Substitutions in a minibinder against an archaeal ACT domain protein

The target is an ACT domain-containing protein from a Micrarchaeota archaeon.

Target sequence: MSISQTVEEIVQEQPMLLWGVETGVLNYSAAAEYIRPSVERRLKKKVSTESILMGLRRMHLVHAKEVGKELYAAIGGCKYSIENGFTDIIIDYTMDDLQKISKLAETAEKGENVSIIMGFKYASIITDSAELARNIEESGIKVLDRIDNLAIFRIKLPKNAVETPGVISIFTSEFAKKGVNIIELESSYLEIGYVIAEEEIEKALDAFHFLKNRKKL

Starting binder sequence: RVRLILRYLSDGRVLKVSLEEFAFVKIDGEWYLVARNDDYVYVFRYDPDRGRFELLEKRRIRR

All structures and effects on binding described here are computed estimates that have not been tested by experiment.

1. What does Y46W, in strand 4 of the starting binder, do? Result: Predicted binding is stronger. Tyr46 rests against the target's Met95, while Trp46 also reaches its Met118, which the binder's Phe24 stops touching. The larger indole ring probably covers these nonpolar methionines better. This variant becomes the working design, the basis for further substitutions and comparisons.

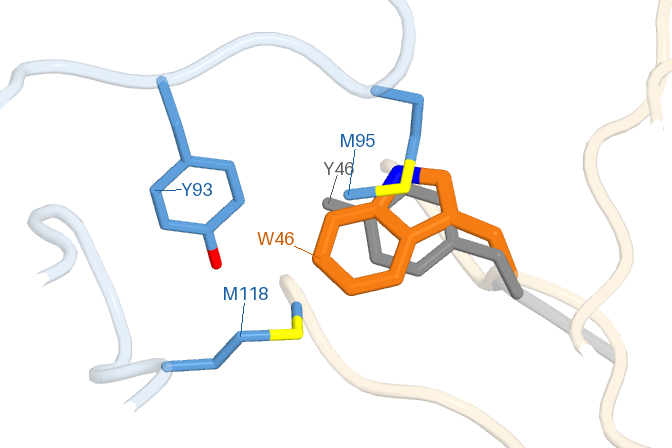
Y46W beside the target's Tyr93, Met95 and Met118, with the old side chain gray, the new one orange and target residues blue. Throughout, dashed lines are the polar contacts of just the one model drawn; the text counts only contacts that most of the models share.

2. How does R1G/D38R/R50K compare with the working design? Result: It is far inferior by the score and is discarded. In strand 1, Gly1 keeps Arg1's backbone hydrogen bond to the target's Val114 and adds one to Glu112. In the loops, Arg38 newly grazes the target's Tyr189, and Lys50, like Arg50, brushes its Phe120. The binder's Arg7 also gains contacts, so these changes leave the decline unexplained.

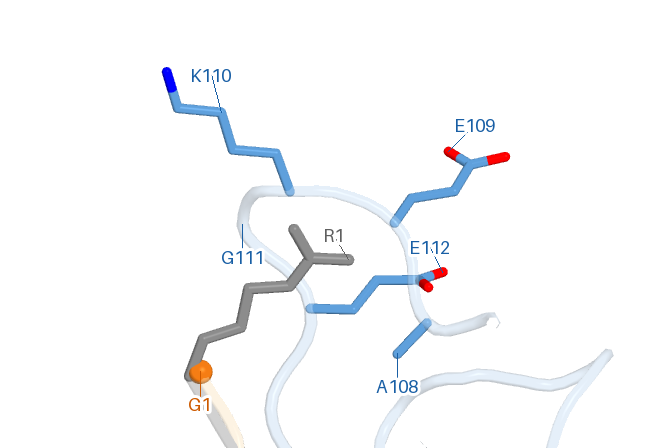
R1G near target residues Ala108 to Glu112.

3. What follows from V2H/R3Y/F24Y? Result: Predicted binding is much weaker, and the variant is dropped. In the working design, Val2 lies against the target's Ala105 and Val114, Arg3 forms a salt bridge with its Glu186, and Phe24, in strand 2, nestles among its Met95, Leu98, Qln99 and Ser102. The variant cannot be placed reliably. Added polarity at nonpolar contacts or the lost charge could be responsible.

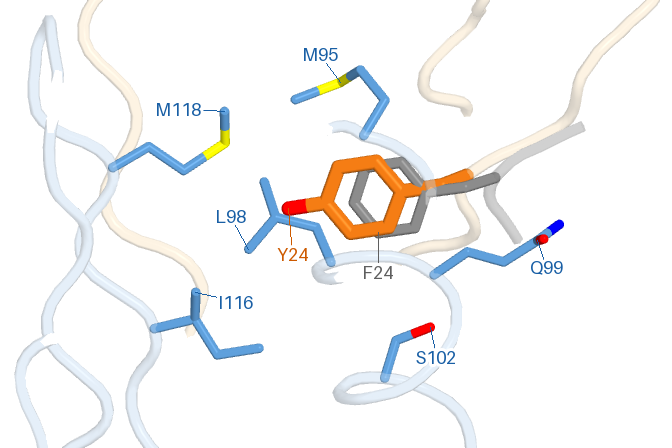
F24Y with the target's Met95, Leu98, Gln99, Ser102, Ile116 and Met118.

4. How does L4I/I5R/F24Y fare? Result: By the score it is far inferior, so it is not kept. Leu4 sits against the target's Ile116 and Met118, while Ile5 hydrogen-bonds to their backbone and leans on Ile117. The variant has no trustworthy modeled position. A charge beside Ile117 may be unfavorable, but the reshaped residue 4 and the hydroxyl on Tyr24 are also suspects.

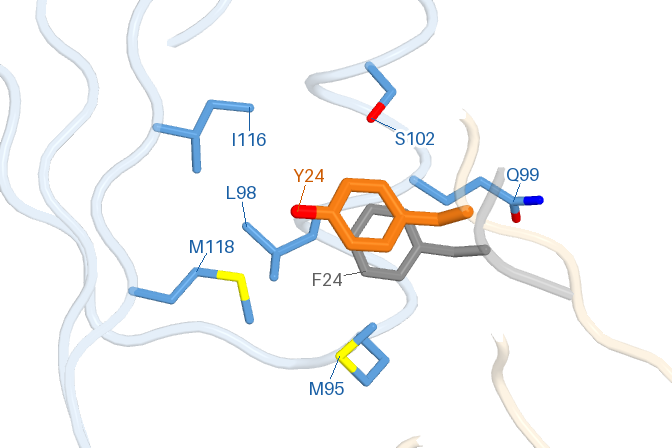
F24Y among the target's Met95, Leu98, Gln99, Ser102, Ile116 and Met118.

5. What is the effect of F22W/F24R/W31F? Result: Predicted binding is far weaker, and the working design stands. The original rings, in strands 2 and 3, cover a target helix: Phe22 at Ser102, Phe24 from Met95 to Ser102, and Trp31 at Met95, Asp96 and Gln99. The variant's placement is too uncertain to give contacts. Resizing rings while inserting a charge plausibly spoils that fit.

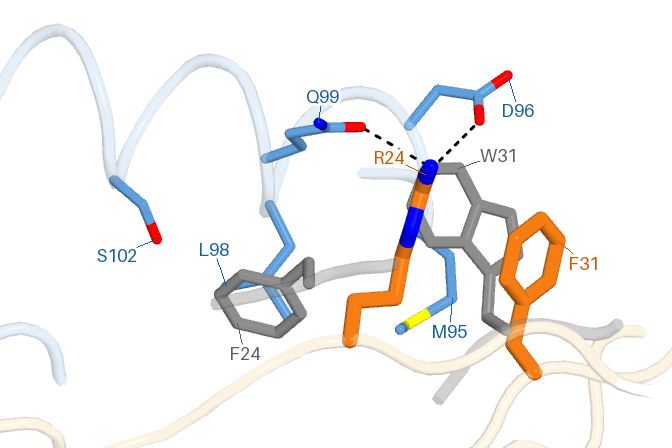
F24R and W31F with the target's Met95, Asp96, Leu98, Gln99 and Ser102.

6. What does R1G do alone? Result: The variant is far inferior by the score and is set aside. Gly1 again keeps the backbone bond to the target's Val114 and adds Glu112, and the binder's Arg3 and Arg7 gain contacts. These gains do not explain the outcome, although arginine's charge may suit the target's nearby Glu109 and Glu112. This substitution could by itself account for variant 2.

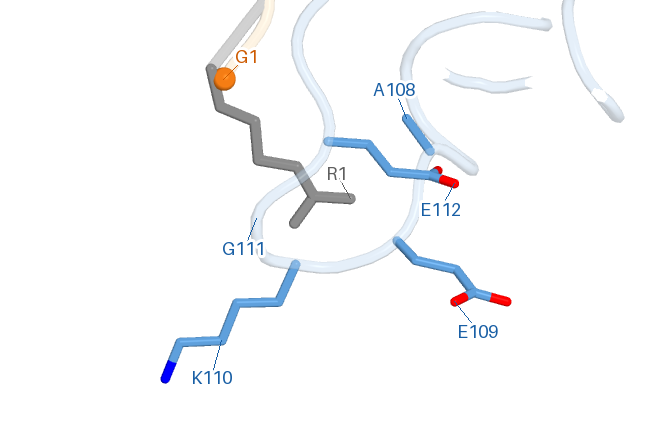
R1G beside the target's Ala108, Glu109, Lys110, Gly111 and Glu112.

7. How does R1F/R3S/F24Y compare? Result: Much weaker binding is predicted, and it is not adopted. Phe1 makes the same backbone bonds as Gly1. Ser3 keeps the strand pairing, hydrogen-bonds to the target's Ser115 and removes a like charge near its Arg154, but gives up the Glu186 salt bridge. Tyr24 trades the target's Met95 for Met118. Losing the arginines may matter, though no substitution is isolated.

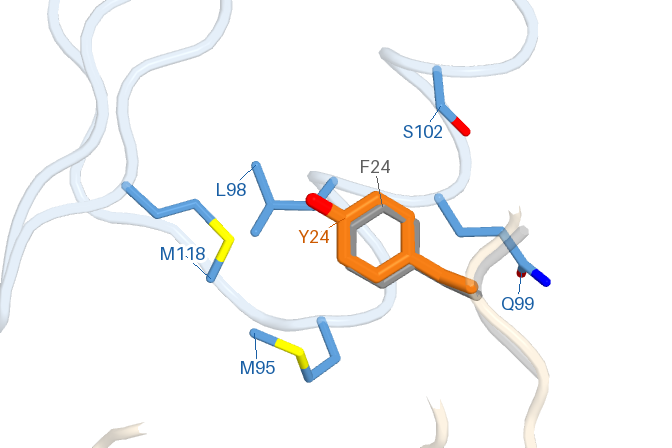
F24Y next to the target's Met95, Leu98, Gln99, Ser102 and Met118.

8. What happens with G51R, in strand 5? Result: Predicted binding is weaker, so the working design is unchanged. Gly51 only skims the target's Phe120. Arg51 lies against it and hydrogen-bonds to the backbone of the target's Tyr93, Phe120 and Lys121, while the binder's Arg7 gains a salt bridge with the target's Glu184. The added contacts give no reason for the decline.

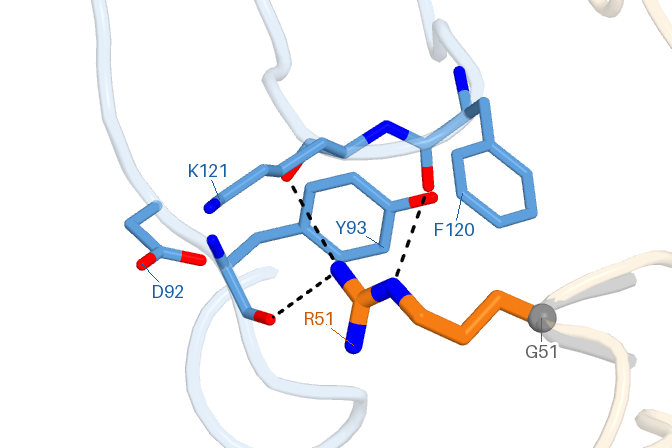
G51R with the target's Asp92, Tyr93, Phe120 and Lys121.

9. What does F22Y change? Result: By the score, the variant is far inferior, and Phe22 stays. Phe22 touches the target's Ser102 and Ile116. Tyr22 stays against Ser102 and hydrogen-bonds to it but leaves Ile116, while the binder's Arg52 gains the target's Phe120. The hydroxyl may be hard to accommodate in this partly nonpolar spot, even with a bonding partner.

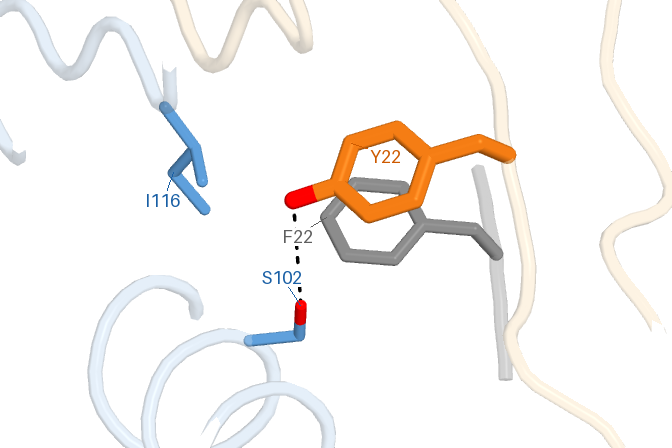
F22Y beside the target's Ser102 and Ile116.

10. How does I5L/L6K/K16Y fare? Result: Predicted binding is far weaker, and the variant is discarded. Ile5 and Leu6 meet the target's Ile117 and Met118, respectively, and Lys16 in strand 2 grazes its Ser187. No dependable arrangement is found for the variant. A charged lysine beside Met118 is a plausible cause, as is losing isoleucine's strand-favoring branched shape.

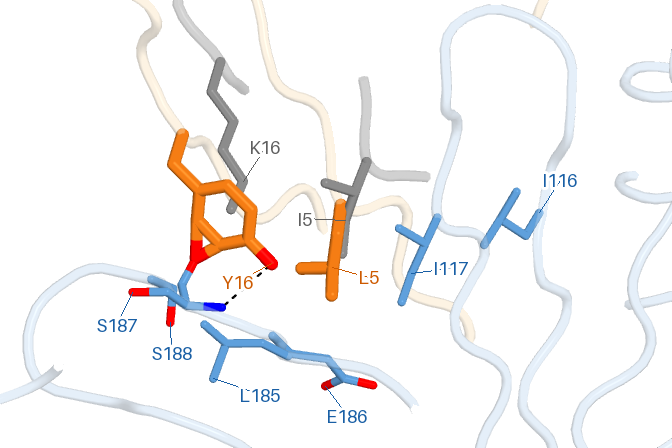
I5L and K16Y with the target's Ile116, Ile117 and Leu185 to Ser188.

11. What is the effect of D47N, in strand 4? Result: The variant is inferior by the score and is not kept. Neither Asp47 nor Asn47 has a lasting contact with the target. The binder's Arg3 gains the target's Ser115 and Phe24 regains its Met118, which does not explain the decline. Any effect of removing the charge is presumably indirect.

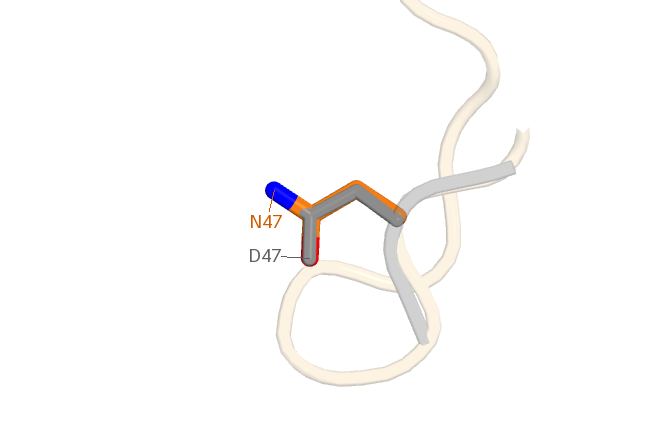
D47N, with no target residue close enough to be drawn.

12. What follows from S18T, in strand 2? Result: Predicted binding is about the same, and Ser18 is retained. Serine makes no persistent contact, and threonine only brushes the target's Ser187. An extra methyl group at the rim of the interface probably buries too little surface to matter.

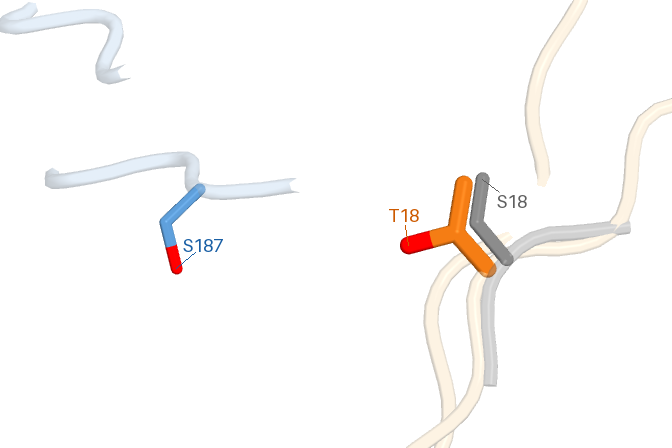
S18T near the target's Ser187.

13. How does L15N/E21D/W46Y compare? Result: Weaker binding is predicted, so the working design remains. Positions 15 and 21, in strand 2, have no stable target contact before or after. Tyr46 keeps the target's Met95 but loses Met118, which the binder's Phe24 picks up, and its Lys16 and Arg52 also gain contacts. The decline fits a reversal of variant 1, though the other substitutions may contribute.

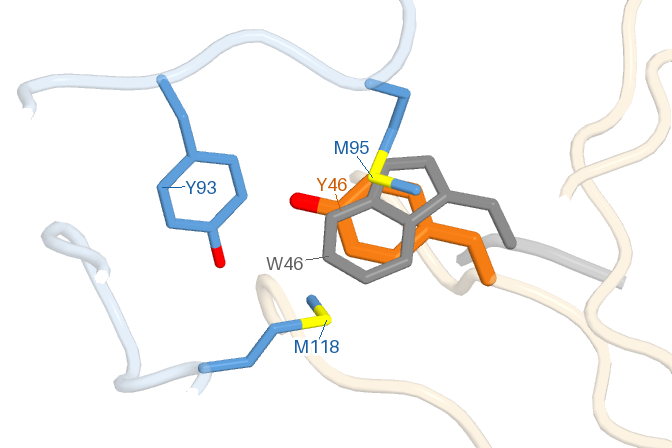
W46Y with the target's Tyr93, Met95 and Met118.

14. What happens with R1A/I5A/F22I? Result: It is far inferior by the score and is dropped. Ala1 adds a backbone bond to the target's Glu112, and Ala5 keeps both its strand pairing and its contact with the target's Ile117. Ile22 retains the target's Ser102 but not Ile116, and the binder's Arg3 loses its salt bridge to Glu186. Intact backbone pairing apparently cannot make up for these smaller side chains.

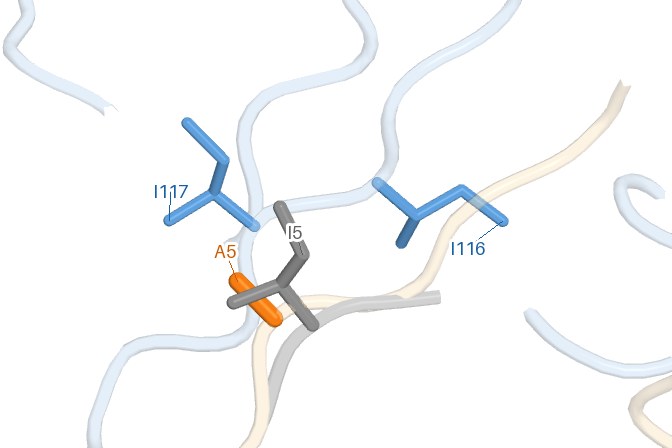
I5A beside the target's Ile116 and Ile117.

15. What does V2W/K16N/F22N do? Result: Predicted binding is much weaker, and the variant is set aside. It cannot be positioned with any certainty, so its new contacts are unknown. Tryptophan may be too bulky for Val2's place against the target's Ala105 and Val114, and asparagine too polar for Phe22's place near its Ile116. Lys16 had only a marginal contact to lose.

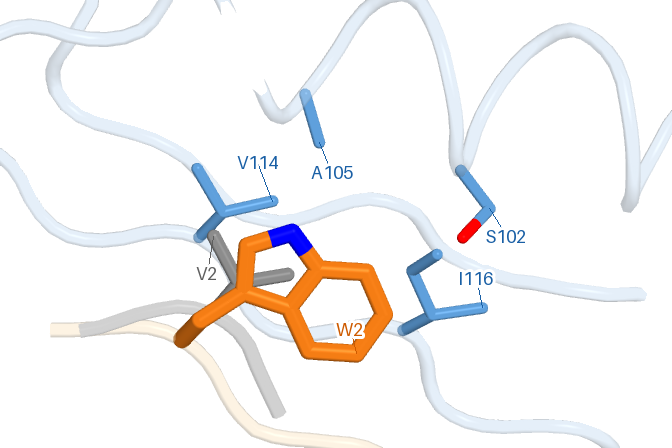
V2W with the target's Ser102, Ala105, Val114 and Ile116.

16. What is the effect of W46F? Result: By the score, the variant is far inferior, and Trp46 stays. Like tyrosine, Phe46 touches the target's Met95 without reaching Met118, which again passes to the binder's Phe24. This supports the idea that the site needs the larger ring, although the contacts do not explain why the drop is so steep.

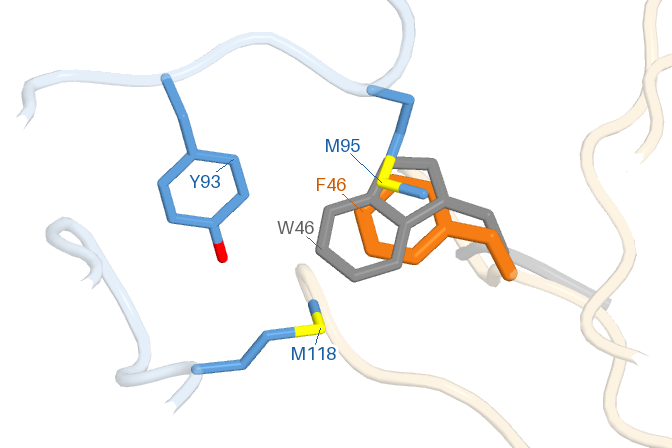
W46F beside the target's Tyr93, Met95 and Met118.

17. How does R7P/A35G/G51R fare? Result: Predicted binding is stronger, and this becomes the working design. Arg7 had no consistent target contact, whereas Pro7 rests against the target's Met118, perhaps extending the nonpolar cover there. Position 35, in strand 3, remains out of contact. Arg51 hydrogen-bonds to the backbone of the target's Phe120 and Lys121. The binder's Phe22 loses the target's Ile116, so that loss alone may not explain variant 9. Since G51R alone was unfavorable, the gain probably depends on one or both of its companions.

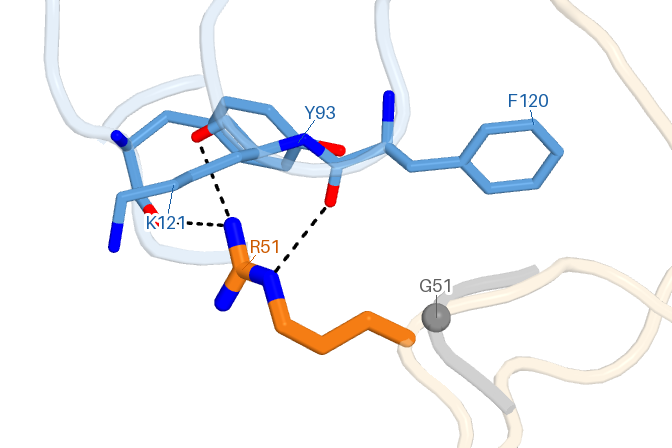
G51R with the target's Tyr93, Phe120 and Lys121.

18. What follows from R3D/I5G/K16M? Result: Far weaker binding is predicted, and it is not adopted. Backbone pairing survives, but Asp3 loses Arg3's contact with the target's Ser115 and its salt bridges, which in this working design reach Glu186 and Glu191. Gly5 loses Ile5's contacts with the target's Ile117 and Glu186, and Met16 loses Lys16's faint touch on its Leu185. An acid facing glutamates and a flexible glycine in the paired strand are both likely liabilities.

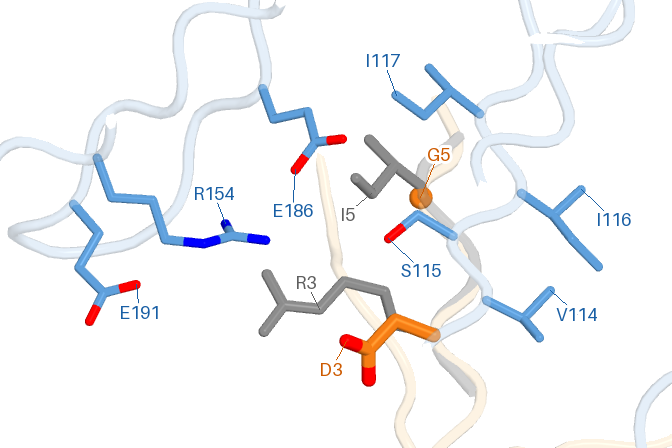
R3D and I5G with the target's Val114 to Ile117, Arg154, Glu186 and Glu191.

The best design overall is variant 17, which carries R7P/A35G/Y46W/G51R. Its predicted binding is much stronger than that of the starting binder, and its interface is modeled with confidence.

Final binder sequence: RVRLILPYLSDGRVLKVSLEEFAFVKIDGEWYLVGRNDDYVYVFRWDPDRRRFELLEKRRIRR

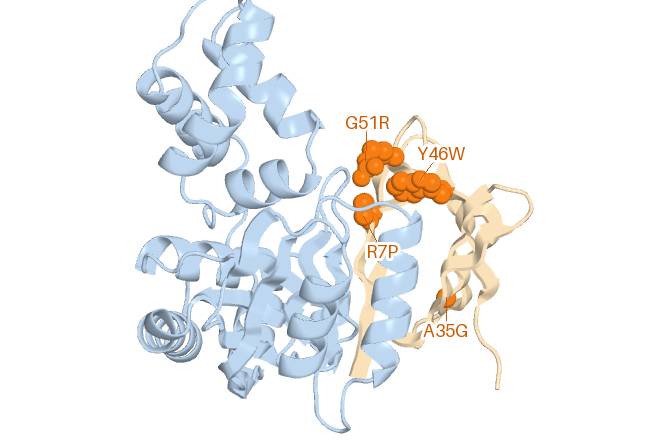
The whole final complex, with the target pale blue, the binder pale orange and side chains that differ from the start shown as orange spheres.

For this target, the predictions favor a binder whose first strand pairs, through positions 1, 3 and 5, with the target's backbone from Glu112 to Met118. Along that strand they favor arginine at position 1, arginine at 3 facing the target's Glu186 and Glu191, and aliphatic side chains at 2, 4, 5 and 6 against its Ala105, Val114, Ile116, Ile117 and Met118. They also favor aromatic cover of the target's helix and methionines: Phe22 at Ser102, Phe24 and Trp31 around Met95 and Gln99, and Trp46 and Phe53 across Met95 and Met118. Pro7, Gly35 and Arg51 are supported only as a set.

The clearest things to avoid, by the predictions, are glycine at position 1, tyrosine at 22 and a smaller ring at 46. Combined substitutions also argue, less directly, against polar or charged groups at the nonpolar contacts and against losing the positive charge at 3. Extra hydrogen bonds alone do not reliably improve predicted binding.